# Reshaping a nanobody's contacts with a RidA family protein, one variant at a time

The target is a RidA family protein from Dyella; the sequence shown may be one domain of it.

Target sequence: MDTIERIQPSSLFTIPGIKAAARVGNLLFVSGQVPLGPTGELVGIGDFRMQAEQVFSNLGAALKAGDSGFDRIIKLTSFFTDIGRDLPAFREVRDRHIASEHATASSAIQVAQLFHPAAWLEVEAVALCGN

Starting nanobody: QVQLQESGGGLVQAGGSLRLSCAASGTDYIVLDMGWYRQAPGKERELVAGITYIGATKYADSVKGRFTISRDNAKNTVYLQMNSLKPEDTAVYYCAVKAIPRETKRGLYTYWGQGTQVTVSS

A model of the two together, with the target as the first chain:
Amino acid sequence: MDTIERIQPSSLFTIPGIKAAARVGNLLFVSGQVPLGPTGELVGIGDFRMQAEQVFSNLGAALKAGDSGFDRIIKLTSFFTDIGRDLPAFREVRDRHIASEHATASSAIQVAQLFHPAAWLEVEAVALCGN
Amino acid sequence: QVQLQESGGGLVQAGGSLRLSCAASGTDYIVLDMGWYRQAPGKERELVAGITYIGATKYADSVKGRFTISRDNAKNTVYLQMNSLKPEDTAVYYCAVKAIPRETKRGLYTYWGQGTQVTVSS
């Protein structure tokens, strides 16, 4: 019988009503990460690369807390407010965190607005965890 | 440009309470973070309390447990509930907001209110 473990690393800002990740069996579901710093302020307003670095740092912290890592991501889903402008820079930041031999299943999608009005990027993941 | 309307200051006896309000207006900006600063005569302006767009709060050590910051995003209004006031809380209190241009969402700008006097008598 699989139970759901709720995971919130102390290094990530806690958003009321959600956890950074949930684990069931050997699967880890990571909440969409926005470029929030540990105090809940948005990092990198007006600077996509800085936002992307903070998002991947947050994603890495959530993965680690769930006994996982960038090399164990199954599916990456990325949300943009302006994908035509930002996709090249996103790919550069992603490729520094995820080696090509660990390439994921992927979706990249433009939306009208993200959770925070100054956020240009949000990234969620499903990953293997354990062993 | 963001315009700020402060209210709620005044004279109060020690141990009393005041509630400050600050409404931000302006259609060409999105208000993100809001806060209250204070400045006593001869002292530097100091942060009293801040609240982020998503509701994360911070407080100066000298007011923790006595002051509460809150906001209403629909009204772009920030509040400071000040309880158990002390003479040391006497100062001009300034509302401050951080905002971005709605169209470009580039550049973070800080806007200040004119200030409201809070005087706490013993």
């Amino acid at each position: 019988m699989d139970t759901i473990e709720r995971i919130q690393p102390s290094s990530l800002f806690t958003i009321p009503g959600i956890k950074a990740a949930a684990r069931v069996g050997n699967l880890l579901f990571v909440s969409g990460q926005v470029p929030l710093g540990p105090t809940g302020e948005l990092v990198g307003i007006g600077d996509f690369r800085m936002q992307a670095e903070q998002v991947f740092s947050n994603l890495g912290a959530a993965l680690k807390a769930g006994d996982s890592g960038f090399d164990r991501i199954i599916k990456l889903t990325s949300f943009f407010t302006d994908i035509g402008r930002d996709l090249p820079a996103f790919r550069e930041v992603r490729d520094r965190h995820i080696a090509s031999e660990h390439a994921t299943a992927s979706s990249a999608i433009q939306v009208a607005q993200l959770f925070h009005p100054a956020a240009w990027l949000e990234v969620e993941a499903v990953a293997l965890c354990g062993n | 440009q963001v315009q700020l309307q402060e209210s709620g200051g005044g004279l109060v006896q020690a141990g009393g309470s005041l509630r400050l309000s600050c409404a931000a207006s302006g259609t060409d900006y999105i208000v993100l973070d809001m806060g209250w600063y204070r400045q006593a005569p001869g002292k530097e302006r100091e942060l009293v309390a801040g609240i982020t767009y998503i509701g994360a709060t911070k407080y100066a050590d000298s007011v923790k447990g006595r002051f509460t910051i809150s906001r209403d995003n629909a009204k772009n209004t920030v509040y400071l509930q000040m309880n158990s006031l002390k003479p040391e809380d006497t100062a001009v209190y300034y509302c401050a907001v951080k905002a971005i241009p709605r169209e470009t969402k580039r550049g973070l700008y800080t806007y200040w209110g004119q200030g409201t006097q809070v005087t706490v008598s013993s």

Every structure and every binding outcome described here was computed, not measured in a laboratory. Residues are numbered sequentially along each chain as shown.

## 1. I54V + R106Y

Does I54V + R106Y, made on the starting design, compromise recognition of the target? No, recognition is predicted to be about the same, so neither mutation is carried forward.

Ile54, in the binder's CDR2, sits against the target's Phe13, Leu36, Gly40 and Phe115. Val54 keeps all of these except Leu36. In CDR3, Arg106 hydrogen-bonds to the backbone of the target's Gly46 and lies against Trp120, but it is also close to Arg85, another positive charge. Tyr106 only grazes Trp120. Elsewhere, the binder's Thr52 gains a hydrogen bond to the backbone of the target's Gly40. These gains and losses may roughly cancel.

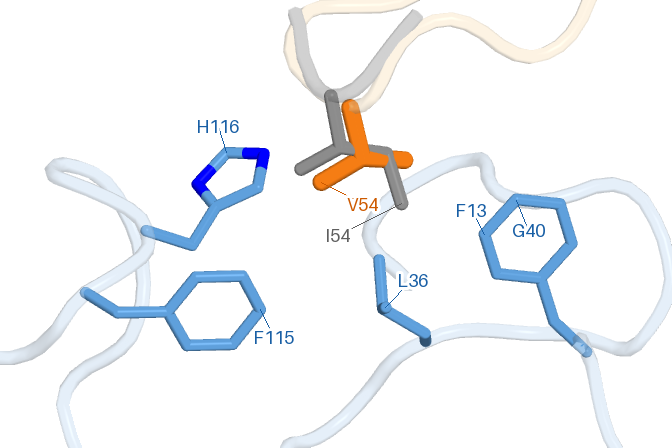
I54V near target residues Phe13, Leu36, Gly40, Phe115 and His116, with the old side chain in gray, the new one in orange and the target in blue. Here and below, any dashes link polar atoms that lie close in one sampled model; the text follows the consensus of the predictions, so the two can differ.

## 2. I54V + A56G + K105R

Should I54V + A56G + K105R go into the affinity-maturation round? Yes; it is predicted to boost binding, and all three mutations enter the running best.

Val54 here keeps every contact Ile54 had. Ala56, also in CDR2, rests on the target's Phe13, while Gly56 makes only light contact with Phe13 and Thr39. Thr52 again picks up its hydrogen bond to the Gly40 backbone. The clearest change is in CDR3: Lys105 makes only glancing contacts, whereas Arg105 hydrogen-bonds to the target's Gln113 and to the backbone of Pro117. Arginine keeps lysine's positive charge but has more hydrogen-bonding groups, which probably helps, though the three mutations were not separated.

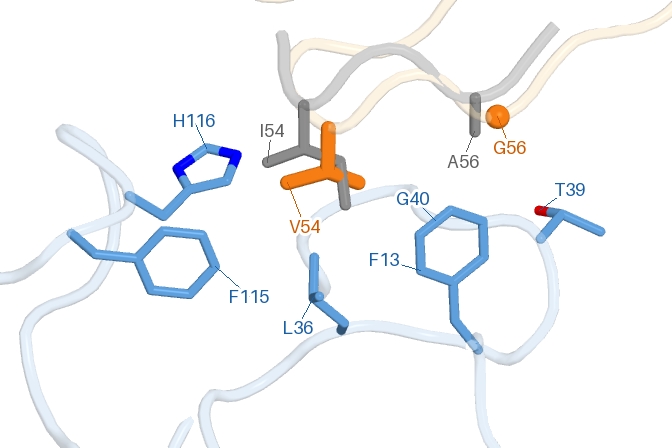
I54V and A56G in CDR2, beside target residues Phe13, Leu36, Thr39, Gly40, Phe115 and His116.

## 3. I30M + L32V + R106S

How would binding to the target shift if the running best took on I30M + L32V + R106S? It would likely weaken, according to the prediction, and the running best stays as it was.

Both CDR1 positions face a greasy part of the target. Met30 still rests on Pro117, as Ile30 did. Leu32 covers His116 and Pro117, but the shorter Val32 reaches only His116. In CDR3, Ser106 gives up the hydrogen bond to the Gly46 backbone and merely brushes Trp120. The neighboring Arg105 gains packing against Gln113 but loses its hydrogen bond to the Pro117 backbone. Valine's smaller size may account for part of the loss, but the mutations came together.

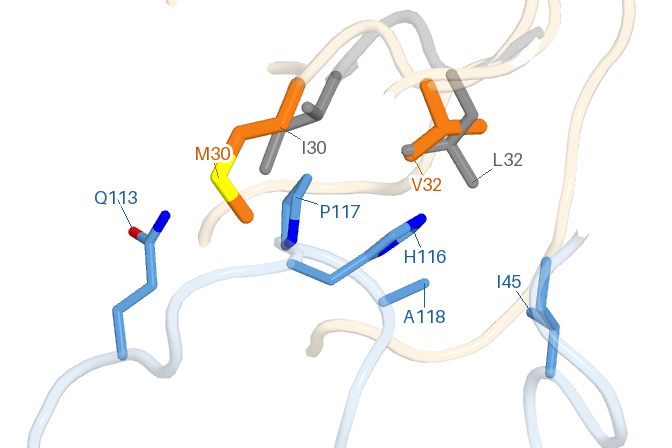
I30M and L32V in CDR1, near target residues Ile45, Gln113, His116, Pro117 and Ala118.

## 4. L32I + G56N + I100L

Say whether L32I + G56N + I100L raises binding over the running best. It doesn't; it is predicted to lower it, and none of the three is kept.

The direct contacts look good. Ile32 still covers His116 and Pro117. Asn56 sits against Phe13 and Thr39 and hydrogen-bonds to the Thr39 backbone. Leu100, in CDR3, touches Pro117 as well as the Ala118 that Ile100 already met. The cost appears next door: Thr52 loses both its hydrogen bond to the Gly40 backbone and its packing there, and Val54 loses Leu36. One reading is that a larger side chain at 56 disturbs its CDR2 neighbors.

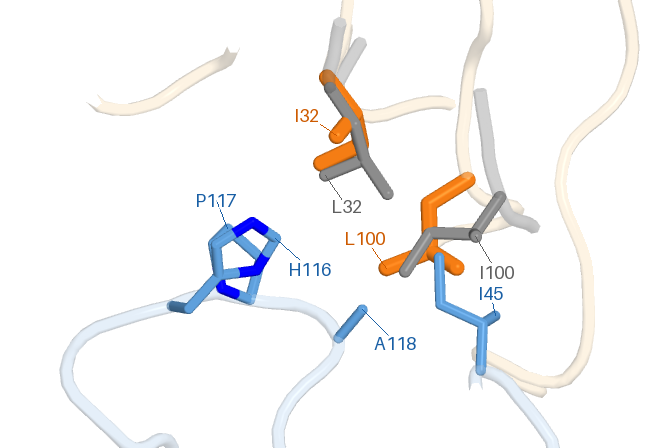
L32I and I100L, near target residues Ile45, His116, Pro117 and Ala118.

## 5. Y29R + R106A + G107N

Classify the effect of Y29R + R106A + G107N on interface affinity: enhancing, neutral or detrimental? Enhancing, by prediction, and all three mutations join the running best.

Position 29 in CDR1 and position 107 in CDR3 have no steady contact with the target before or after, so the contacts say nothing about their share. At 106, the hydrogen bond to the Gly46 backbone disappears, but so does the positive charge close to the target's Arg85, and the small, nonpolar Ala106 settles against Trp120. Easing that repulsion may help. It can't be the whole story, because Tyr106 and Ser106 also removed the charge, in other combinations, without a predicted gain.

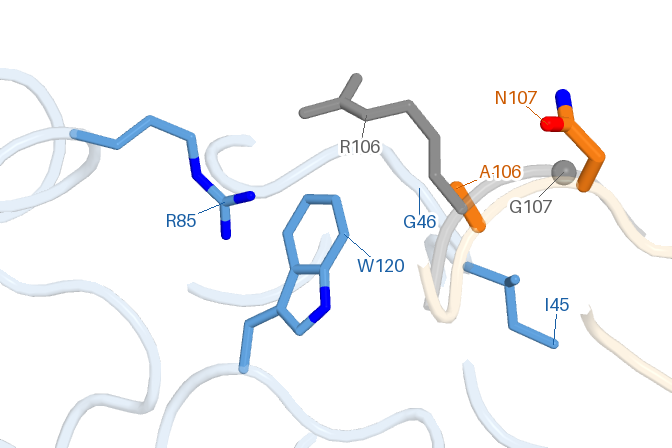
R106A and G107N in CDR3, near target residues Ile45, Gly46, Arg85 and Trp120.

## 6. L32Y + G55Q

What consequence does L32Y + G55Q have for the binding of the running best to the target? Binding is predicted to become much weaker, and both mutations are dropped.

Leu32 in CDR1 covers His116 and Pro117; Gly55 in CDR2 only skims Phe13. For this variant the modelling settles on no reliable placement of the binder, so there are no new contacts to interpret. Both replacements are bulkier and more polar than what they replace, so crowding is a plausible cause, but nothing shows which one matters more.

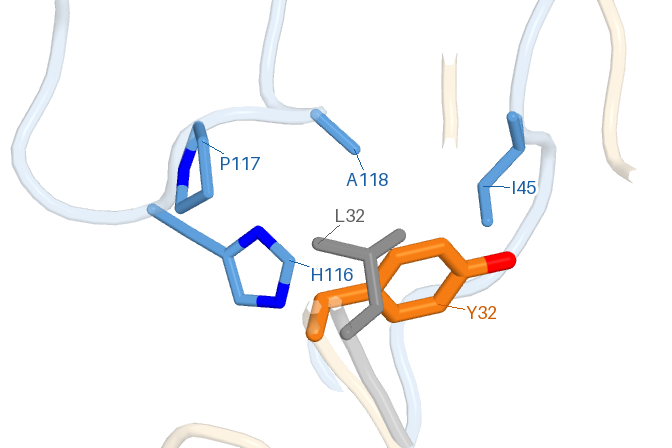
L32Y in CDR1, near target residues Ile45, His116, Pro117 and Ala118.

## 7. T52N + G56V + A106W

Does T52N + G56V + A106W compromise recognition of the target? Yes, recognition is predicted to be badly compromised, and the running best is unchanged.

In CDR2, Thr52 hydrogen-bonds to the Gly40 backbone and packs against Gly40 and Glu41. Asn52 instead bonds to the backbone of Thr39. Val56 gains firm contact with Phe13 and Thr39, and in CDR3 Trp106 covers Gly46 as well as Trp120. Yet Val54 loses Leu36, and Leu108 loses Ile45. The added bulk at 56 and 106 seems to win local contacts while the surrounding fit suffers.

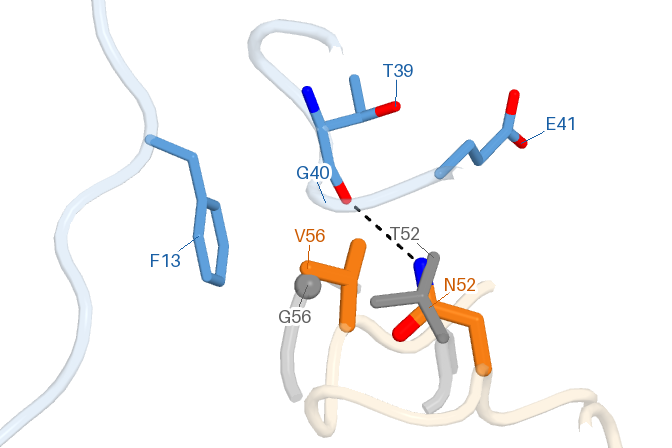
T52N and G56V in CDR2, beside target residues Phe13, Thr39, Gly40 and Glu41.

## 8. P101D + Y109E

Should P101D + Y109E go into the affinity-maturation round? Yes; it is predicted to improve binding, and both mutations are carried forward.

Both positions lie in CDR3, and neither has a steady contact with the target, before or after. Each mutation introduces a negative charge. The one recorded gain is indirect: the neighboring Ile100 now packs against the target's Pro117. That may contribute, but the contacts don't really explain the improvement, nor do they show whether one mutation or both are responsible.

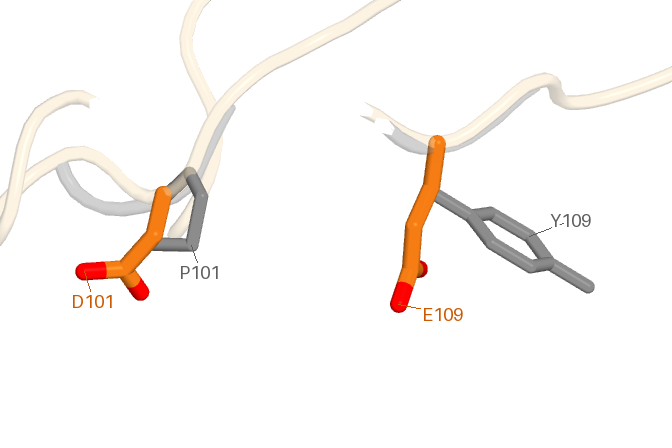
P101D and Y109E in CDR3, with no target residue close enough to be drawn.

## 9. I100F + R105L

How would binding to the target shift if the running best took on I100F + R105L? It would probably weaken a great deal, and neither mutation is kept.

Ile100 now nestles among Ile45, Pro117 and Ala118; Phe100 keeps only Ala118. Arg105 holds its hydrogen bonds to Gln113 and the Pro117 backbone, and Leu105 loses both, leaning on Trp120 instead. In CDR1, Leu32 also loses Pro117. Leucine's side chain cannot hydrogen-bond, which likely hurts here, although the change at 100 could be just as costly.

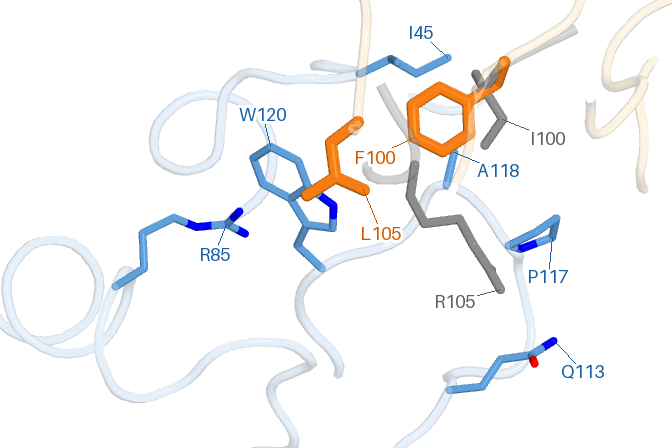
I100F and R105L in CDR3, near target residues Ile45, Arg85, Gln113, Pro117, Ala118 and Trp120.

## 10. Y53A + T104I

Say whether Y53A + T104I raises binding. It doesn't; the prediction is a large drop, and the running best stands.

Tyr53 in CDR2 lies against His116 and Pro117. Ala53 keeps no more than a faint touch on His116, and Ile100 loses Pro117 as well. In CDR3, Thr104 and Ile104 alike only graze Trp120. The loss of tyrosine's large aromatic side chain is the likelier cause, though T104I is not ruled out.

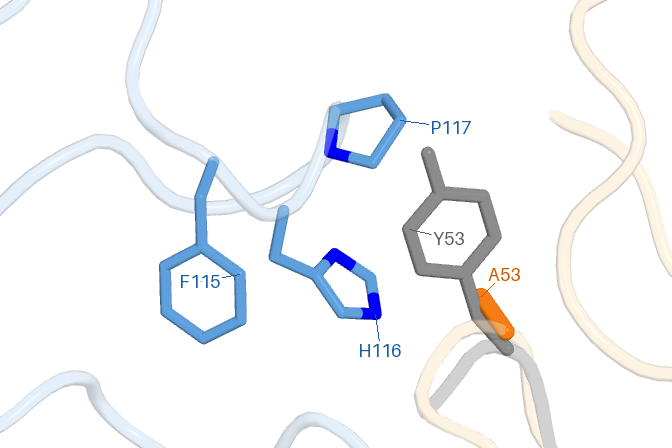
Y53A in CDR2, near target residues Phe115, His116 and Pro117.

## 11. L32K + I100Y + T104D

Classify the effect of L32K + I100Y + T104D on interface affinity: enhancing, neutral or detrimental? Detrimental, and strongly so by prediction; nothing is carried forward.

Leu32 and Ile100 are nonpolar residues that both meet Pro117, while Thr104 stays at the edge of Trp120. The model gives no trustworthy arrangement for this variant, so its contacts can't be read. Putting lysine's charge where leucine sat among nonpolar contacts is a reasonable suspect, but the three mutations can't be told apart.

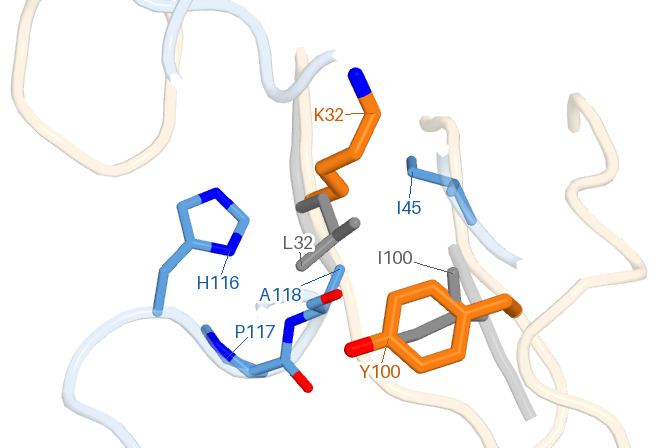
L32K and I100Y, with the variant laid onto the earlier design's pose, near target residues Ile45, His116, Pro117 and Ala118.

## 12. D33Y + G56M + L108V

What consequence does D33Y + G56M + L108V have for the binding of the binder to the target? Binding is predicted to become far weaker, and the running best is unchanged.

Asp33 in CDR1 sits close to the target's Glu41, a pairing of like charges. Tyr33 removes that clash but makes no steady contact of its own. Met56 packs against Phe13 and Thr39, and Val108 in CDR3 still meets Ile45. Meanwhile, Thr52 loses its hydrogen bond to the Gly40 backbone and Ile100 loses Pro117. As with Asn56, a larger residue at 56 coincides with the loss of Thr52's bond, which may be part of the problem.

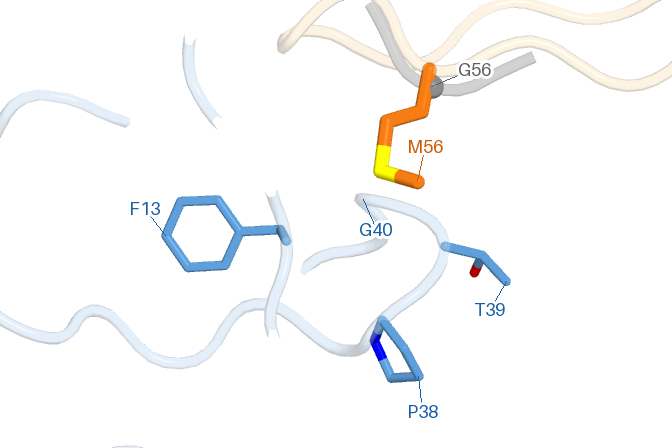
G56M in CDR2, beside target residues Phe13, Pro38, Thr39 and Gly40.

## 13. Y53F + G55V + I100F

Does Y53F + G55V + I100F compromise recognition of the target? Yes, severely, according to the prediction, and all three mutations are set aside.

Tyr53 covers His116 and Pro117, Gly55 lightly touches Phe13, and Ile100 meets Ile45, Pro117 and Ala118. The modelled complex is too uncertain to say what replaces these contacts. Valine at 55 adds bulk where glycine has no side chain, so crowding against the target is possible, but this variant can't isolate it.

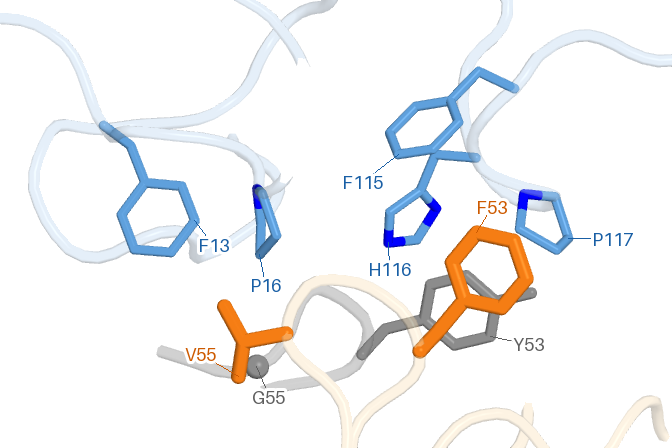
Y53F and G55V in CDR2, near target residues Phe13, Pro16, Phe115, His116 and Pro117.

## 14. L32S + Y53W + T104M

Should L32S + Y53W + T104M go into the affinity-maturation round? No; it is predicted to undermine binding heavily, and the running best stays.

Trp53 keeps His116 and Pro117 and adds Phe115. Arg105 gains packing on Gln113 and a hydrogen bond from its own backbone to Trp120. Met104 grazes Trp120 much as Thr104 did. Against this, Ser32 has no steady contact with the target, where Leu32 had covered His116 and Pro117, and Ile100 loses Pro117. Serine is small and polar, so it probably makes a poor substitute for leucine here.

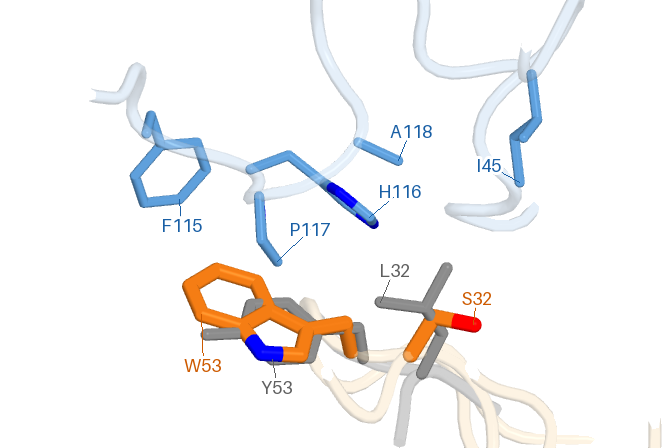
L32S and Y53W, near target residues Ile45, Phe115, His116, Pro117 and Ala118.

## 15. G56I + R105I

How would binding to the target shift if the running best took on G56I + R105I? It would likely weaken sharply, and neither mutation is adopted.

Ile56 packs against Thr39, but Thr52 loses its hydrogen bond to the Gly40 backbone, and Val54 trades Phe13 for Ile15. In CDR3, Ile105 rests on Ala118 and gives up both of Arg105's hydrogen bonds, to Gln113 and to the Pro117 backbone. Ile100 loses Pro117 too. As with Leu105, a nonpolar side chain can't replace those hydrogen bonds, which is probably one source of the loss.

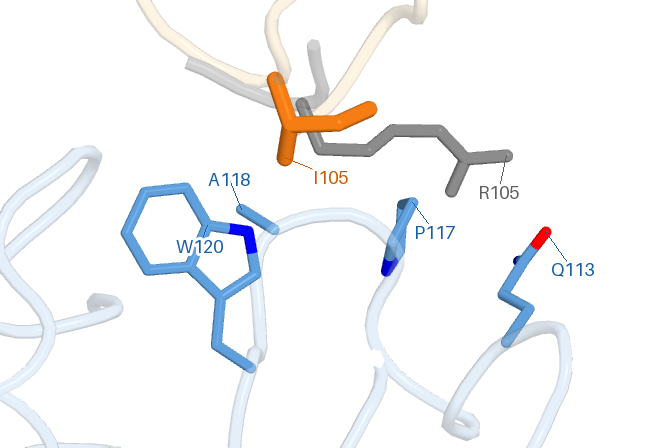
R105I in CDR3, near target residues Gln113, Pro117, Ala118 and Trp120.

## 16. Y53F + G56Y + I100L

Say whether Y53F + G56Y + I100L raises binding. It doesn't; it is predicted to lower it greatly, and no mutation is kept.

Phe53 still covers His116 and Pro117, and Tyr56 packs firmly against Phe13 and Thr39. Leu100 keeps Pro117 and Ala118 but loses Ile45, and Thr52 once more loses its hydrogen bond to the Gly40 backbone. The bulk of Tyr56 may be to blame, though the contacts lost look modest beside so large a predicted drop.

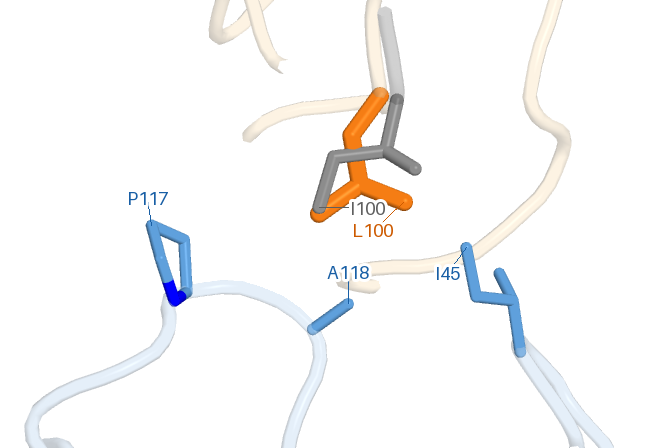
I100L in CDR3, near target residues Ile45, Pro117 and Ala118.

## The overall best

The best design is the one reached with P101D + Y109E. It differs from the start by Y29R, I54V, A56G, P101D, K105R, R106A, G107N and Y109E, and it is predicted to bind far better than the starting nanobody.

Final nanobody: QVQLQESGGGLVQAGGSLRLSCAASGTDRIVLDMGWYRQAPGKERELVAGITYVGGTKYADSVKGRFTISRDNAKNTVYLQMNSLKPEDTAVYYCAVKAIDRETRANLETYWGQGTQVTVSS

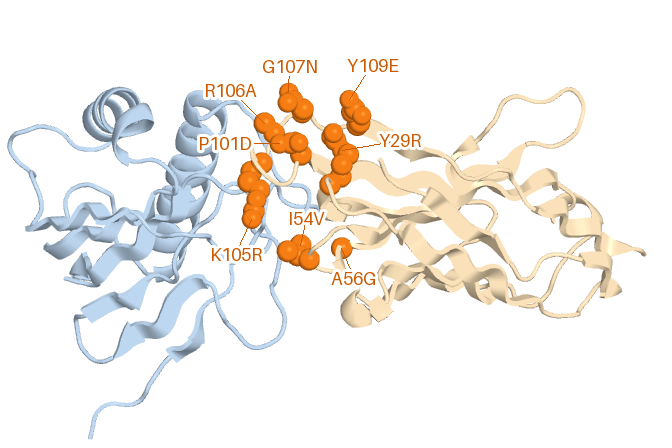
The whole final complex, with the target in pale blue, the binder in pale orange and the side chains that differ from the start as orange spheres.

## What this target wants from a binder

The predictions favor a nonpolar, well-fitted surface against the target's His116, Pro117 and Ala118. The binder's Leu32, Tyr53 and Ile100 supply most of it, with Ile30 adding to the Pro117 contact. Every replacement tried at these four positions came in a variant predicted to be worse, though always alongside other mutations. Leucine looks best at 32, a large aromatic residue at 53 and isoleucine at 100.

Position 105 favors arginine, which can hydrogen-bond to Gln113 and the Pro117 backbone. Nonpolar replacements lose both bonds. At 106, a small, uncharged alanine beside Trp120 appears in the best design; arginine puts a positive charge close to Arg85, and tryptophan came with a large predicted loss.

In CDR2, Thr52 is worth protecting for its bond to the Gly40 backbone, and valine at 54 suits the pocket around Phe13, Leu36, Gly40 and Phe115. Position 56 seems to want glycine: every larger residue tried on the running best coincided with the loss of Thr52's bond to Gly40, even when it gained contacts itself. Glycine at 55 also looks prudent, on thinner evidence.

Some questions stay open. Removing Asp33's like charge near Glu41 did not rescue the variant that tried it, and the benefit linked to positions 29, 101, 107 and 109 has no clear explanation in the contacts. The broader lesson is to judge a mutation by what its neighbors lose as well as by what it gains.